Scientist: How does a small protein grip a surface that offers acidic and basic side chains, an exposed strand edge and little greasy area? That is the problem at this site on a resolvase/invertase-type recombinase catalytic domain-containing protein from Nocardia terpenica.

The target sequence is: MKGKAIGYLNRELCTSGAQQDAQEHQMLEVAGQKAVDLVKIFAPSSCAMKIIDDPIRRLKIVAERRGATTVIVPSRRHLDRREAEVTQHYTLIEAAPDGGGGPVMWPIGSSIADFHRRPCAEIVT

The starting minibinder, 85 residues long, is: MIRVRLIITEEKMRRMSPEERRDLARLLGFFYKNGADVRISEDGEEITVEMSNETYRKLVSDPVLKKAHNTVRFVANEYSIERLN

This is the structural model for those sequences.
């Protein structure tokens, strides 16, 4: 039985609806490669008035509701340096990490120190 | 069964271009025409659409509808898509 995954992307990092669509398809493709069932893709925006809550907190609620054990992102910069909050409870997959090299998987329990040893590409904030 | 959920605030709706508004209308018209279950919240800001897998395939196969879908997902304040079965 396949484990379930939630896809997450920070829409503010997308440059067009077409790019967002492409990143979503890439996450779906990588889910198939990693034998996880991508059941939902969640793409919040920081400007939504009904989203007062922390987007990572909302992601955890979505994942719990669907019984997911894996979170897939295009790259970890979509998590705005909050990767460890996700890996507290979830396997994290980067479908297309910055710098190339194909998908990267971070097991549950990966720490801030682990992420610092493998820095993502420059984060522009 | 596929569920798409959109949040488009009143403020965002006011700022949408005529082209973006036409794309939204085209998308909603497609959903109604194809028997999708379209639910709009009381304040009008949250749109939830449940459709068959066949209807979703039509949506993503037609270049005009696919463009409209991409416009709306990018303009919306929030977007999600999920498989229900």
């Amino acid at each position: 039985m396949k484990g379930k995954a939630i896809g997450y992307l920070n829409r503010e990092l997308c440059t067009s609806g077409a790019q967002q669509d492409a990143q979503e398809h890439q996450m779906l493709e990588v889910a198939g490669q990693k034998a996880v069932d991508l059941v939902k893709i969640f793409a919040p925006s920081s400007c939504a008035m009904k989203i007062i809550d922390d987007p990572i907190r909302r992601l955890k609620i979505v994942a719990e509701r669907r019984g997911a054990t894996t979170v897939i992102v295009p790259s970890r910069r979509h998590l705005d340096r909050r990767e460890a909050e996700v890996t507290q409870h979830y396997t994290l997959i980067e479908a297309a990490p910055d710098g190339g090299g194909g998908p990267v998987m971070w097991p549950i329990g990966s720490s801030i120190a682990d992420f610092h040893r493998r820095p993502c590409a420059e984060i522009v904030t | 069964m596929i569920r798409v959920r959109l949040i488009i605030t009143e403020e965002k709706m006011r700022r949408m271009s005529p082209e973006e508004r036409r794309d939204l209308a085209r998308l909603l018209g497609f959903f109604y025409k194809n028997g999708a279950d379209v639910r709009i919240s009381e304040d009008g800001e949250e749109i939830t659409v449940e459709m068959s897998n066949e209807t979703y395939r039509k949506l993503v196969s037609d270049p005009v509808l696919k463009k409209a879908h991409n416009t709306v997902r990018f303009v919306a304040n929030e977007y999600s898509i999920e498989r229900l079965n």

Colleague: Every structure and outcome here is a computed prediction, untested by experiment. In the starting model, the binder's fourth helix lies against the target's stretch from Arg11 to Glu24. Its fourth strand pairs with the target's backbone from Val39 to Ser45, with salt bridges alongside.

Scientist: The first candidate is Ile81Lys + Arg83Ala. Binder Ile81 makes a backbone hydrogen bond with target Ile41. Binder Arg83 forms a salt bridge with target Asp37 and hydrogen bonds involving the backbone with target Val39 and Arg66. What's the likely effect?

Colleague: Likely a large loss in binding, so the start remains the running best. The model cannot place this variant reliably. Alanine cannot form the salt bridge, and lysine favors a strand less than isoleucine does, so either edit could contribute.

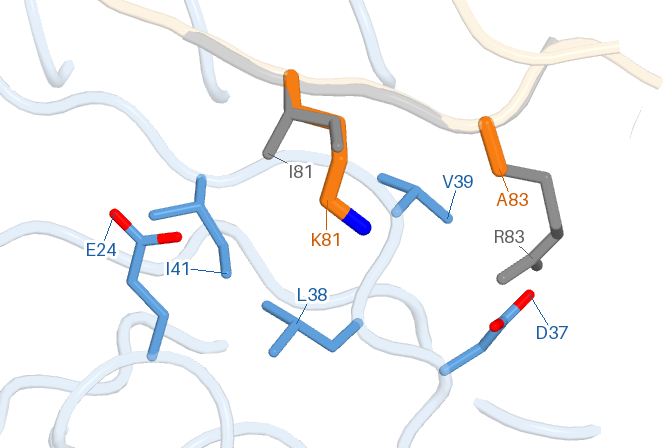
Ile81Lys + Arg83Ala overlaid on the earlier pose near target Asp37, Val39 and Ile41, with old side chains gray, new ones orange and target residues blue. The close-ups each come from a single predicted structure, whose polar contacts are dashed; a bond that most other predictions lack is treated as absent in the text.

Scientist: Take Arg73Lys + Phe74Leu. Binder Arg73 rests on target Gln20 and Asp21 and pairs with Asp21 and Glu24. Binder Phe74 covers target Cys14 through Gly17, and its backbone bonds to target Arg11. Frankly, is this bad news for binding?

Colleague: Yes, predicted binding suffers badly, and no dependable pose emerges. Charge and greasiness survive, so shape may matter: lysine lacks arginine's broad hydrogen-bonding tip, and leucine lacks a flat ring.

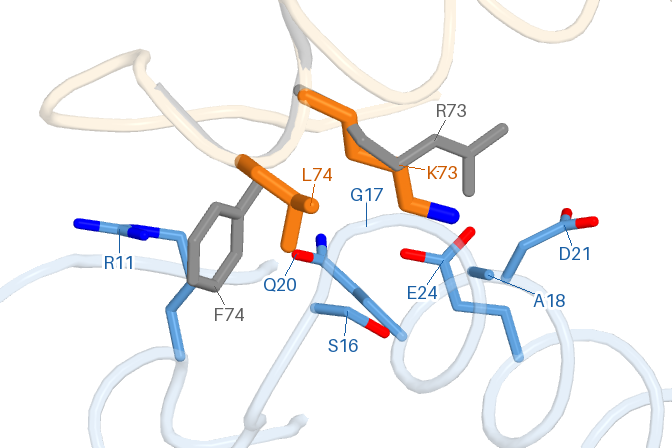
Arg73Lys + Phe74Leu overlaid on the earlier pose near target Arg11, Gly17, Asp21 and Glu24.

Scientist: Binder Asn70 touches target Gly17 and Asp21. Binder Glu78 lies on target Phe42 and Pro44 and pairs with target Arg58. Does Asn70Thr + Glu78Phe bind more tightly than the running best?

Colleague: No, far less tightly by prediction, with its placement uncertain. A ring might seem suited to target Phe42, but it gives up the charge that complements Arg58. Threonine's branching may also strain the binder's helix.

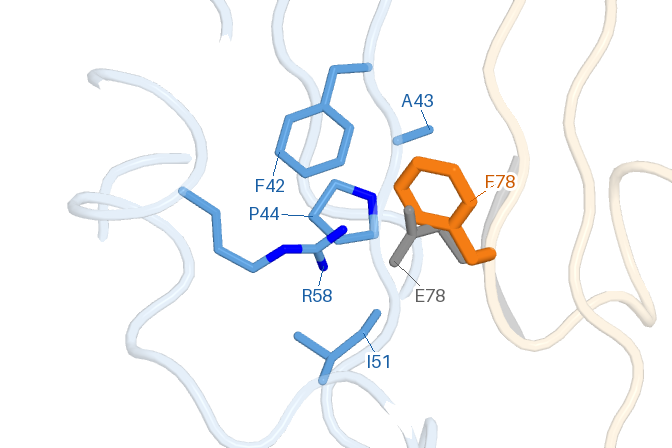
Glu78Phe overlaid on the earlier pose near target Phe42, Pro44 and Arg58.

Scientist: Glu78Ser + Glu82Asp changes the same partner of target Arg58, along with binder Glu82, which lies against target Lys40 and pairs with Lys40 and Arg66. What should we expect?

Colleague: Probably a steep drop in binding, and the model settles on no clear arrangement. Serine removes one charge and aspartate shortens the reach of the other, which could leave the target's basic patch poorly matched.

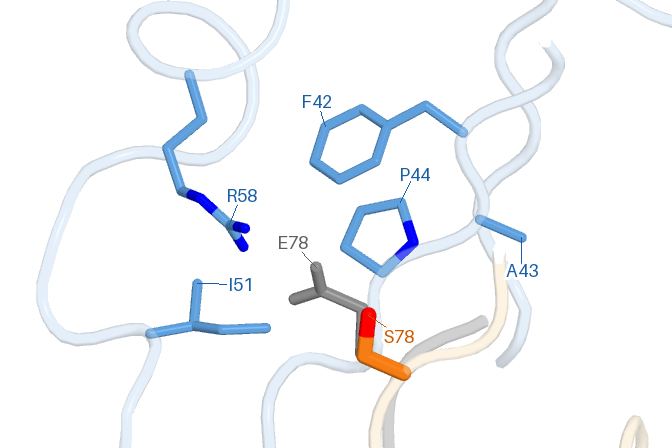
Glu78Ser overlaid on the earlier pose near target Phe42, Pro44 and Arg58.

Scientist: Asn77Leu + Glu78Arg alters that glutamate again, plus binder Asn77, which touches target Ala48 and shares a backbone bond with Ser45. Is that bad news?

Colleague: Yes, binding is expected to fall sharply, with no trustworthy pose. Arginine would put a positive charge near target Arg58, making repulsion plausible, though leucine's share is unknown.

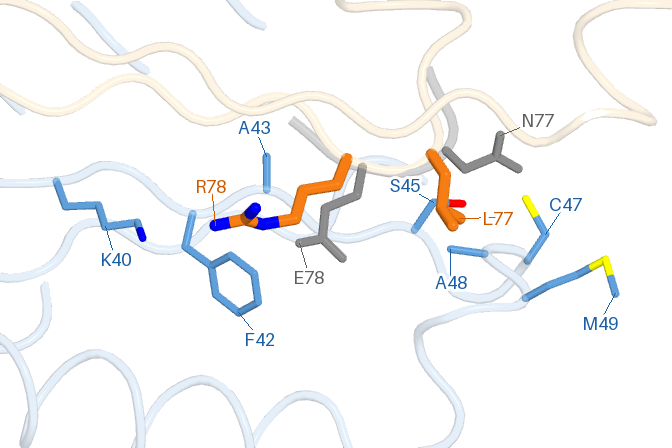
Asn77Leu + Glu78Arg overlaid on the earlier pose near target Phe42, Ser45 and Ala48.

Scientist: Arg73Ala + Phe74Pro replaces the binder residues facing the target's Asp21 and Glu24 and its Cys14 to Gly17 stretch. Is binding tighter?

Colleague: No, it is predicted to be much weaker, and the docking is unresolved. The salt bridges and the ring are both forfeited. Proline also lacks the backbone NH that helices rely on, so it may distort this one.

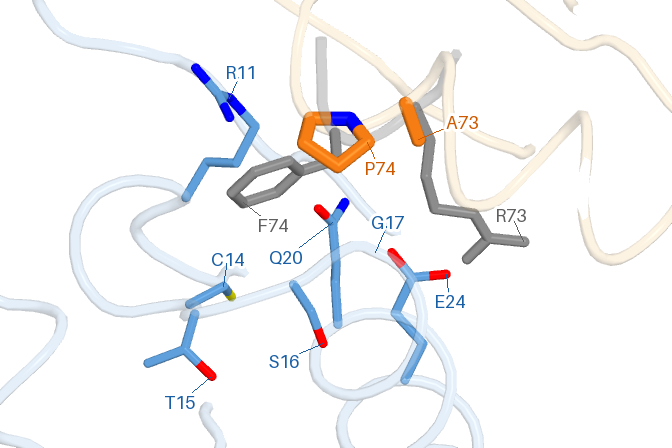
Arg73Ala + Phe74Pro overlaid on the earlier pose near target Arg11, Cys14, Gly17 and Glu24.

Scientist: Now Asn70Phe + Asn77Ser + Ser80Tyr. In order, the old binder residues meet target Gly17 and Asp21, Ser45 and Ala48, and Phe42. What's the likely result?

Colleague: Likely a major loss in binding, without a credible pose. Large rings replacing small polar groups may crowd the interface, but these edits can't be separated.

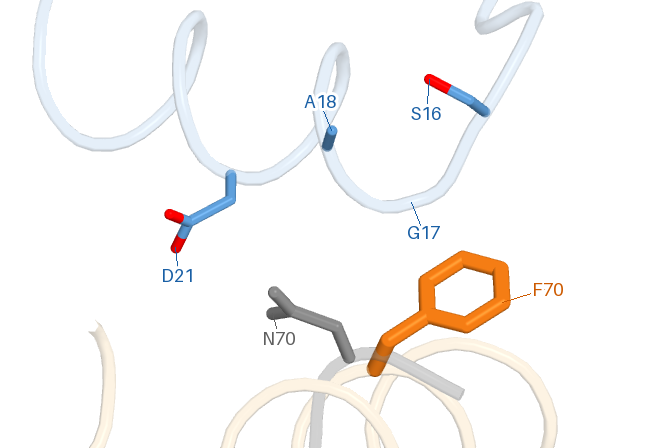
Asn70Phe near target Ser16, Gly17, Ala18 and Asp21.

Scientist: Asp23Glu + Gly29Leu falls in the binder's second helix, where neither residue steadily touches the target. Honestly, is it bad news?

Colleague: No, good news: predicted binding rises, and this becomes the running best. The new residues make no steady target contact either, so contacts don't explain it. Glutamate and leucine favor helices more than aspartate and glycine do, which may steady the fold.

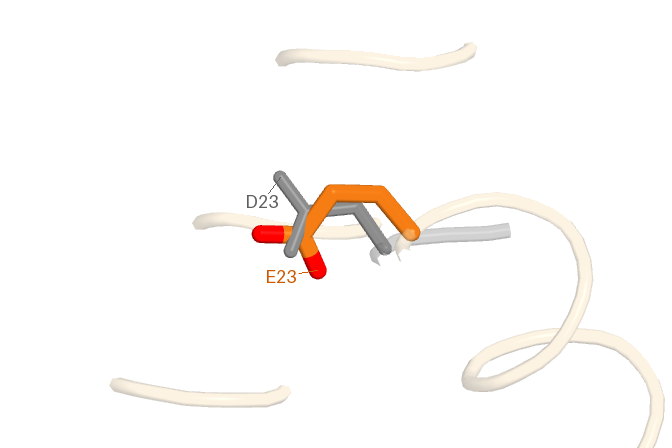
Asp23Glu, with no target residue close enough to draw.

Scientist: On that background comes Lys66Asp + Arg83Ser. Binder Lys66 pairs with target Asp21, and binder Arg83 with target Asp37. Does it hold on more tightly?

Colleague: No, the prediction is a far looser hold, with no assured position. Both target aspartates lose a positive partner, and Asp21 would face another acid, which probably repels it.

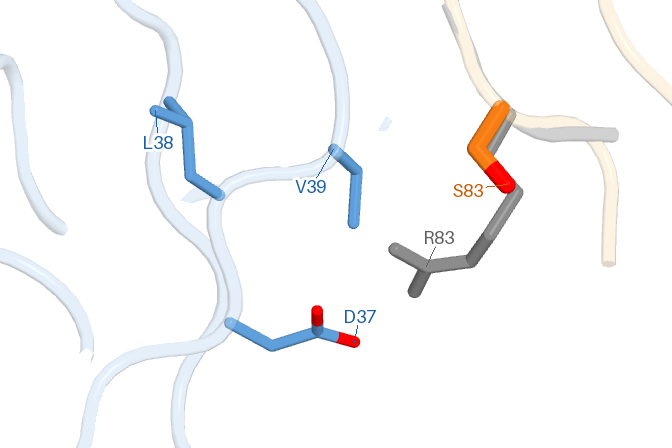
Arg83Ser overlaid on the earlier pose near target Asp37, Leu38 and Val39.

Scientist: Consider Asn70Lys + Arg73His + Glu82Gln. The first two binder positions flank target Asp21, with Arg73 also reaching Glu24, while Glu82 pairs with target Lys40 and Arg66. What probably happens?

Colleague: Binding probably falls a long way, and the complex is poorly defined. Histidine is shorter and mostly uncharged, and glutamine is neutral, so salt bridges are likely lost on both helix and strand. The added lysine doesn't appear to make up for that.

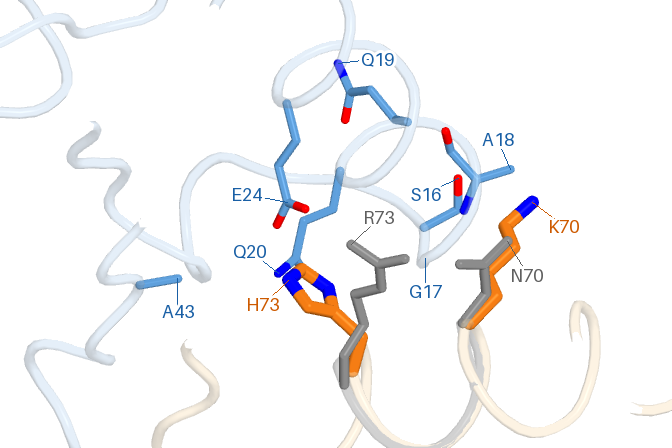
Asn70Lys + Arg73His overlaid on the earlier pose near target Gly17, Gln20 and Glu24.

Scientist: In Arg5Glu + Glu11Phe + Asn70Ile, binder Arg5 sits near the like charge of target Lys40, binder Glu11 has no steady partner, and Asn70 touches target Gly17 and Asp21. Bad news for binding?

Colleague: Yes, modelled binding suffers greatly, and no pose is convincing. Removing a repulsion sounds helpful, but any benefit is hidden. Isoleucine may fit poorly where asparagine sat, as may threonine, phenylalanine and lysine, though none was tried alone.

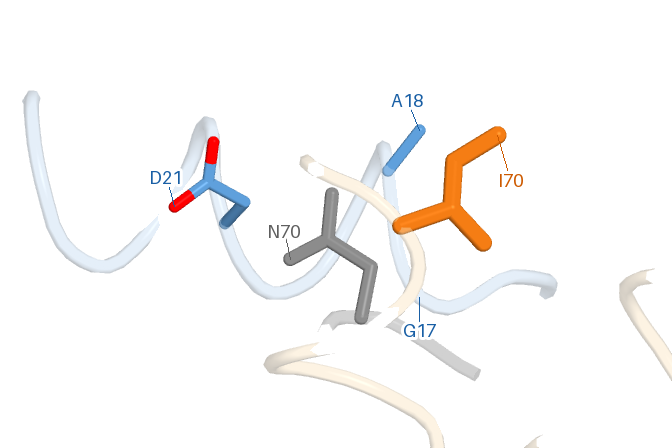
Asn70Ile overlaid on the earlier pose near target Gly17, Ala18 and Asp21.

Scientist: Phe74Tyr + Tyr79Lys + Arg83Asn changes the binder's ring over target Cys14 to Gly17, its tyrosine backbone-bonded to target Ala43, and its partner for target Asp37. Is this one tighter?

Colleague: No, it is computed to bind much less tightly, and its orientation is in doubt. Asparagine cannot keep the salt bridge, lysine would bring positive charge near target Arg11, and the hydroxyl at binder position 74 may not fit. Any of these could be responsible.

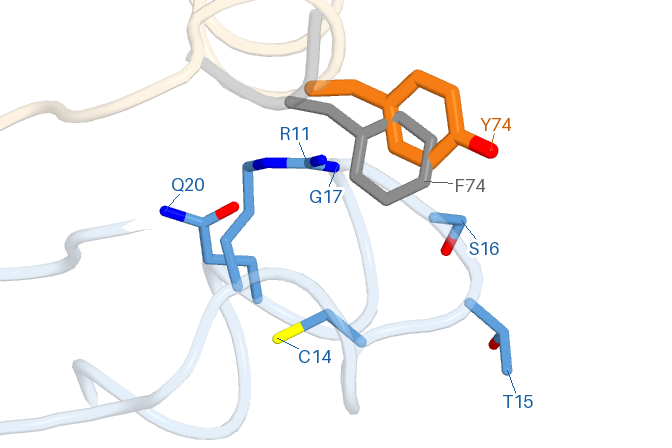
Phe74Tyr overlaid on the earlier pose near target Arg11, Cys14, Ser16 and Gly17.

Scientist: Tyr32Leu + Leu65Ile sits in the binder's second and fourth helices, at positions with no steady target contact. What's the likely effect?

Colleague: Likely a gain in binding, and both edits join the running best. Neither new side chain holds a contact with the target. Better packing within the binder is possible, but the interface offers no explanation.

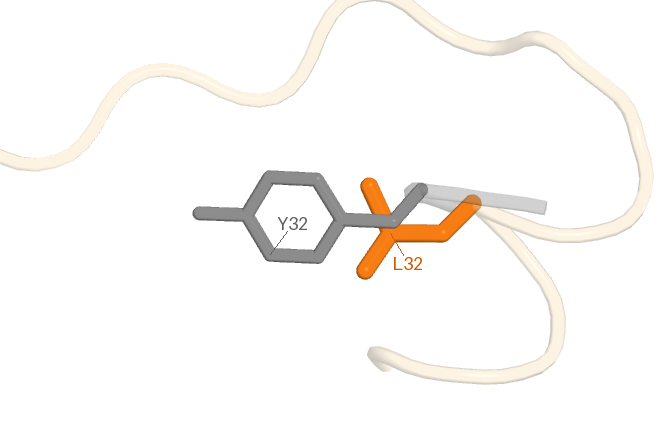
Tyr32Leu, with no target residue near enough to show.

Scientist: Met13Arg + Thr48Ile + His69Tyr involves the binder's first helix, third strand and fourth helix. None of the old residues consistently meets the target. Is it bad news?

Colleague: No, very good news: predicted binding rises substantially, making this the running best. The edited positions still have no steady target partner, but other contacts shift. Binder Tyr79 now lies against target Gln20 and hydrogen-bonds to Glu24. Binder Arg73 trades its packing on target Gln20 and Asp21 for a backbone hydrogen bond to Gln20, and binder Asn77 loses its bond to target Ser45. The edits may together seat the binder better, though none can be singled out.

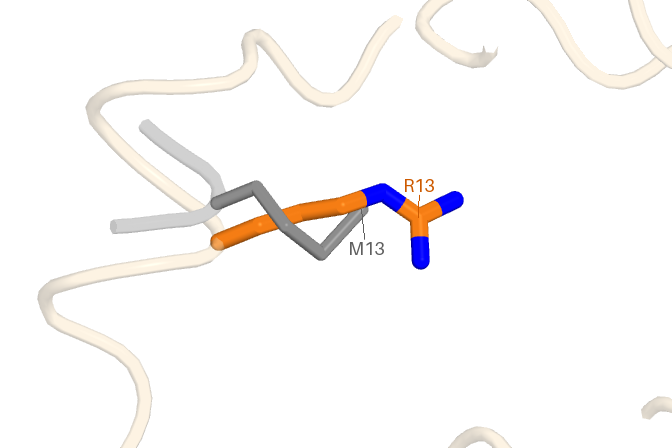
Met13Arg, with no target residue within drawing range.

Scientist: Binder Tyr79 now nestles among target Arg11, Gln20, Glu24 and Ala43, and binder Glu82 both touches and pairs with target Lys40 and Arg66. Does Tyr79Leu + Glu82Arg bind more tightly?

Colleague: No, far less tightly in the model, which finds no secure placement. Leucine cannot supply the hydrogen bond to target Glu24, and arginine would confront positive charges. Both are plausible costs.

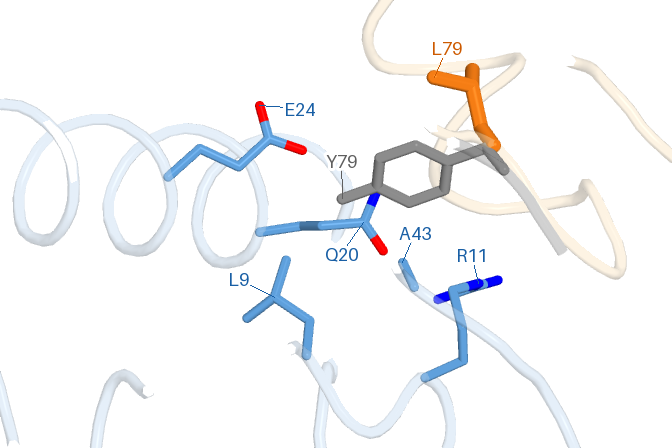
Tyr79Leu overlaid on the earlier pose near target Arg11, Gln20, Glu24 and Ala43.

Scientist: Ile81Ser + Glu82Met changes the binder strand where it bonds to target Ile41 and pairs with target Lys40 and Arg66. What's the expected effect?

Colleague: A heavy loss in binding is expected, with no reliable pose. Methionine offers length without charge. Serine could keep the backbone bond in principle, but may support the strand less well than isoleucine.

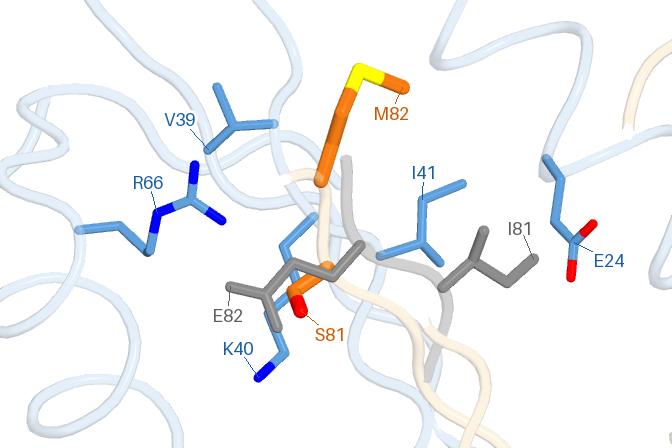
Ile81Ser + Glu82Met overlaid on the earlier pose near target Lys40, Ile41 and Arg66.

Scientist: What about Phe74Trp + Ser80Ala? Binder Phe74 covers target Cys14 to Gly17 and bonds to Arg11, while binder Ser80 touches target Phe42. Frankly, is it bad news?

Colleague: Yes, predicted binding drops markedly. Yet tryptophan and alanine keep the same contacts, so those don't account for the result. The larger ring may fit less comfortably, or the serine hydroxyl may matter.

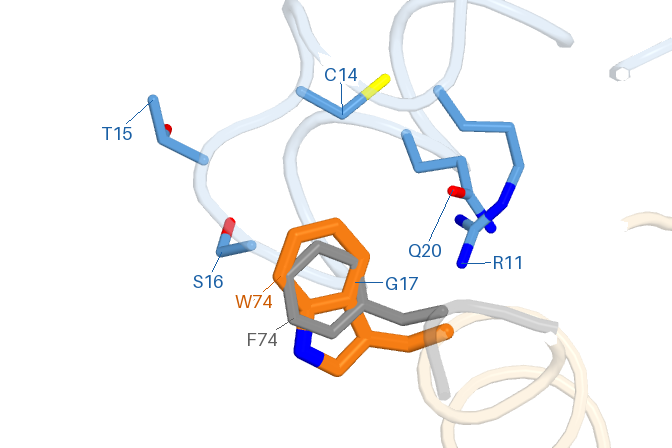
Phe74Trp near target Arg11, Cys14, Thr15, Ser16 and Gly17.

Scientist: In Glu45Tyr + Lys58Arg + Tyr79Phe, binder Glu45 and Lys58 have no steady target partner, while Tyr79 bonds to target Glu24 and Ala43 and touches Arg11 and Gln20. Is it tighter than the running best?

Colleague: No, it is predicted to bind far less tightly. Binder Phe79 keeps only its contacts with target Ala43, and the other edited positions remain unengaged. Binder Ile81 gains packing on target Ile41, but binder Arg73 loses its bond to target Gln20, and binder Glu82 its packing on target Arg66. The tyrosine hydroxyl may anchor the ring at Glu24, although the accompanying edits prevent a firm conclusion.

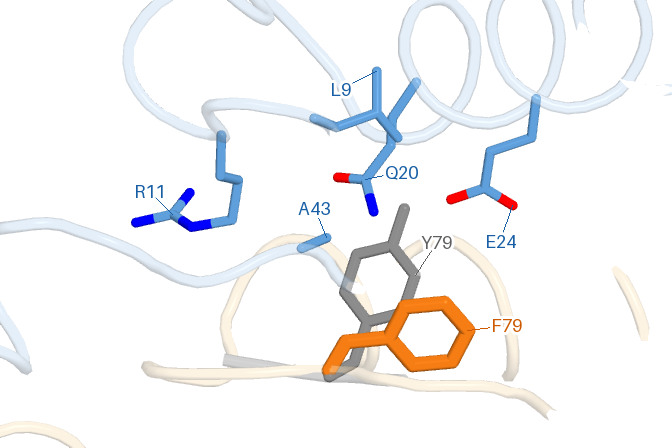
Tyr79Phe near target Arg11, Gln20, Glu24 and Ala43.

Scientist: Which design comes out best overall?

Colleague: The one carrying Met13Arg + Asp23Glu + Gly29Leu + Tyr32Leu + Thr48Ile + Leu65Ile + His69Tyr. Its modelled interface is confident, and its predicted binding is far better than the start's.

Its sequence is: MIRVRLIITEEKRRRMSPEERRELARLLLFFLKNGADVRISEDGEEIIVEMSNETYRKLVSDPVIKKAYNTVRFVANEYSIERLN

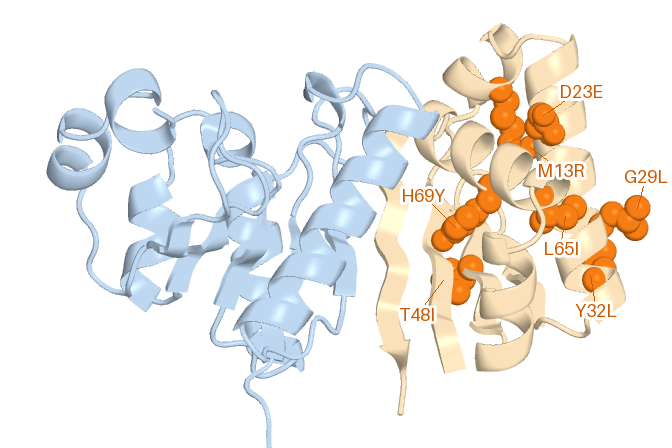
The whole final complex, with the target pale blue, the binder pale orange and side chains that differ from the start as orange spheres.

Scientist: So what does this target want from a binder?

Colleague: The predictions favor a helix and a strand with matched charges. On the binder's helix, that means Lys66 and Arg73 facing the target's acidic Asp21 and Glu24 patch, a small polar Asn70, and Phe74 over target Cys14 to Gly17.

On the binder's strand, they favor long acids, Glu78 for target Arg58 and Glu82 for target Lys40 and Arg66, then basic Arg83 for target Asp37. Binder Tyr79 offers a ring and a hydroxyl for target Glu24, Ser80 stays small beside target Phe42, and Ile81 suits the backbone pairing.

They disfavor removing or reversing those charges, adding bulk at the contact face and putting proline in the helix. Even conservative swaps there fare poorly, though edits always came in groups, so each preference is an inference. All the predicted gains come from keeping the contact residues and changing the binder around them.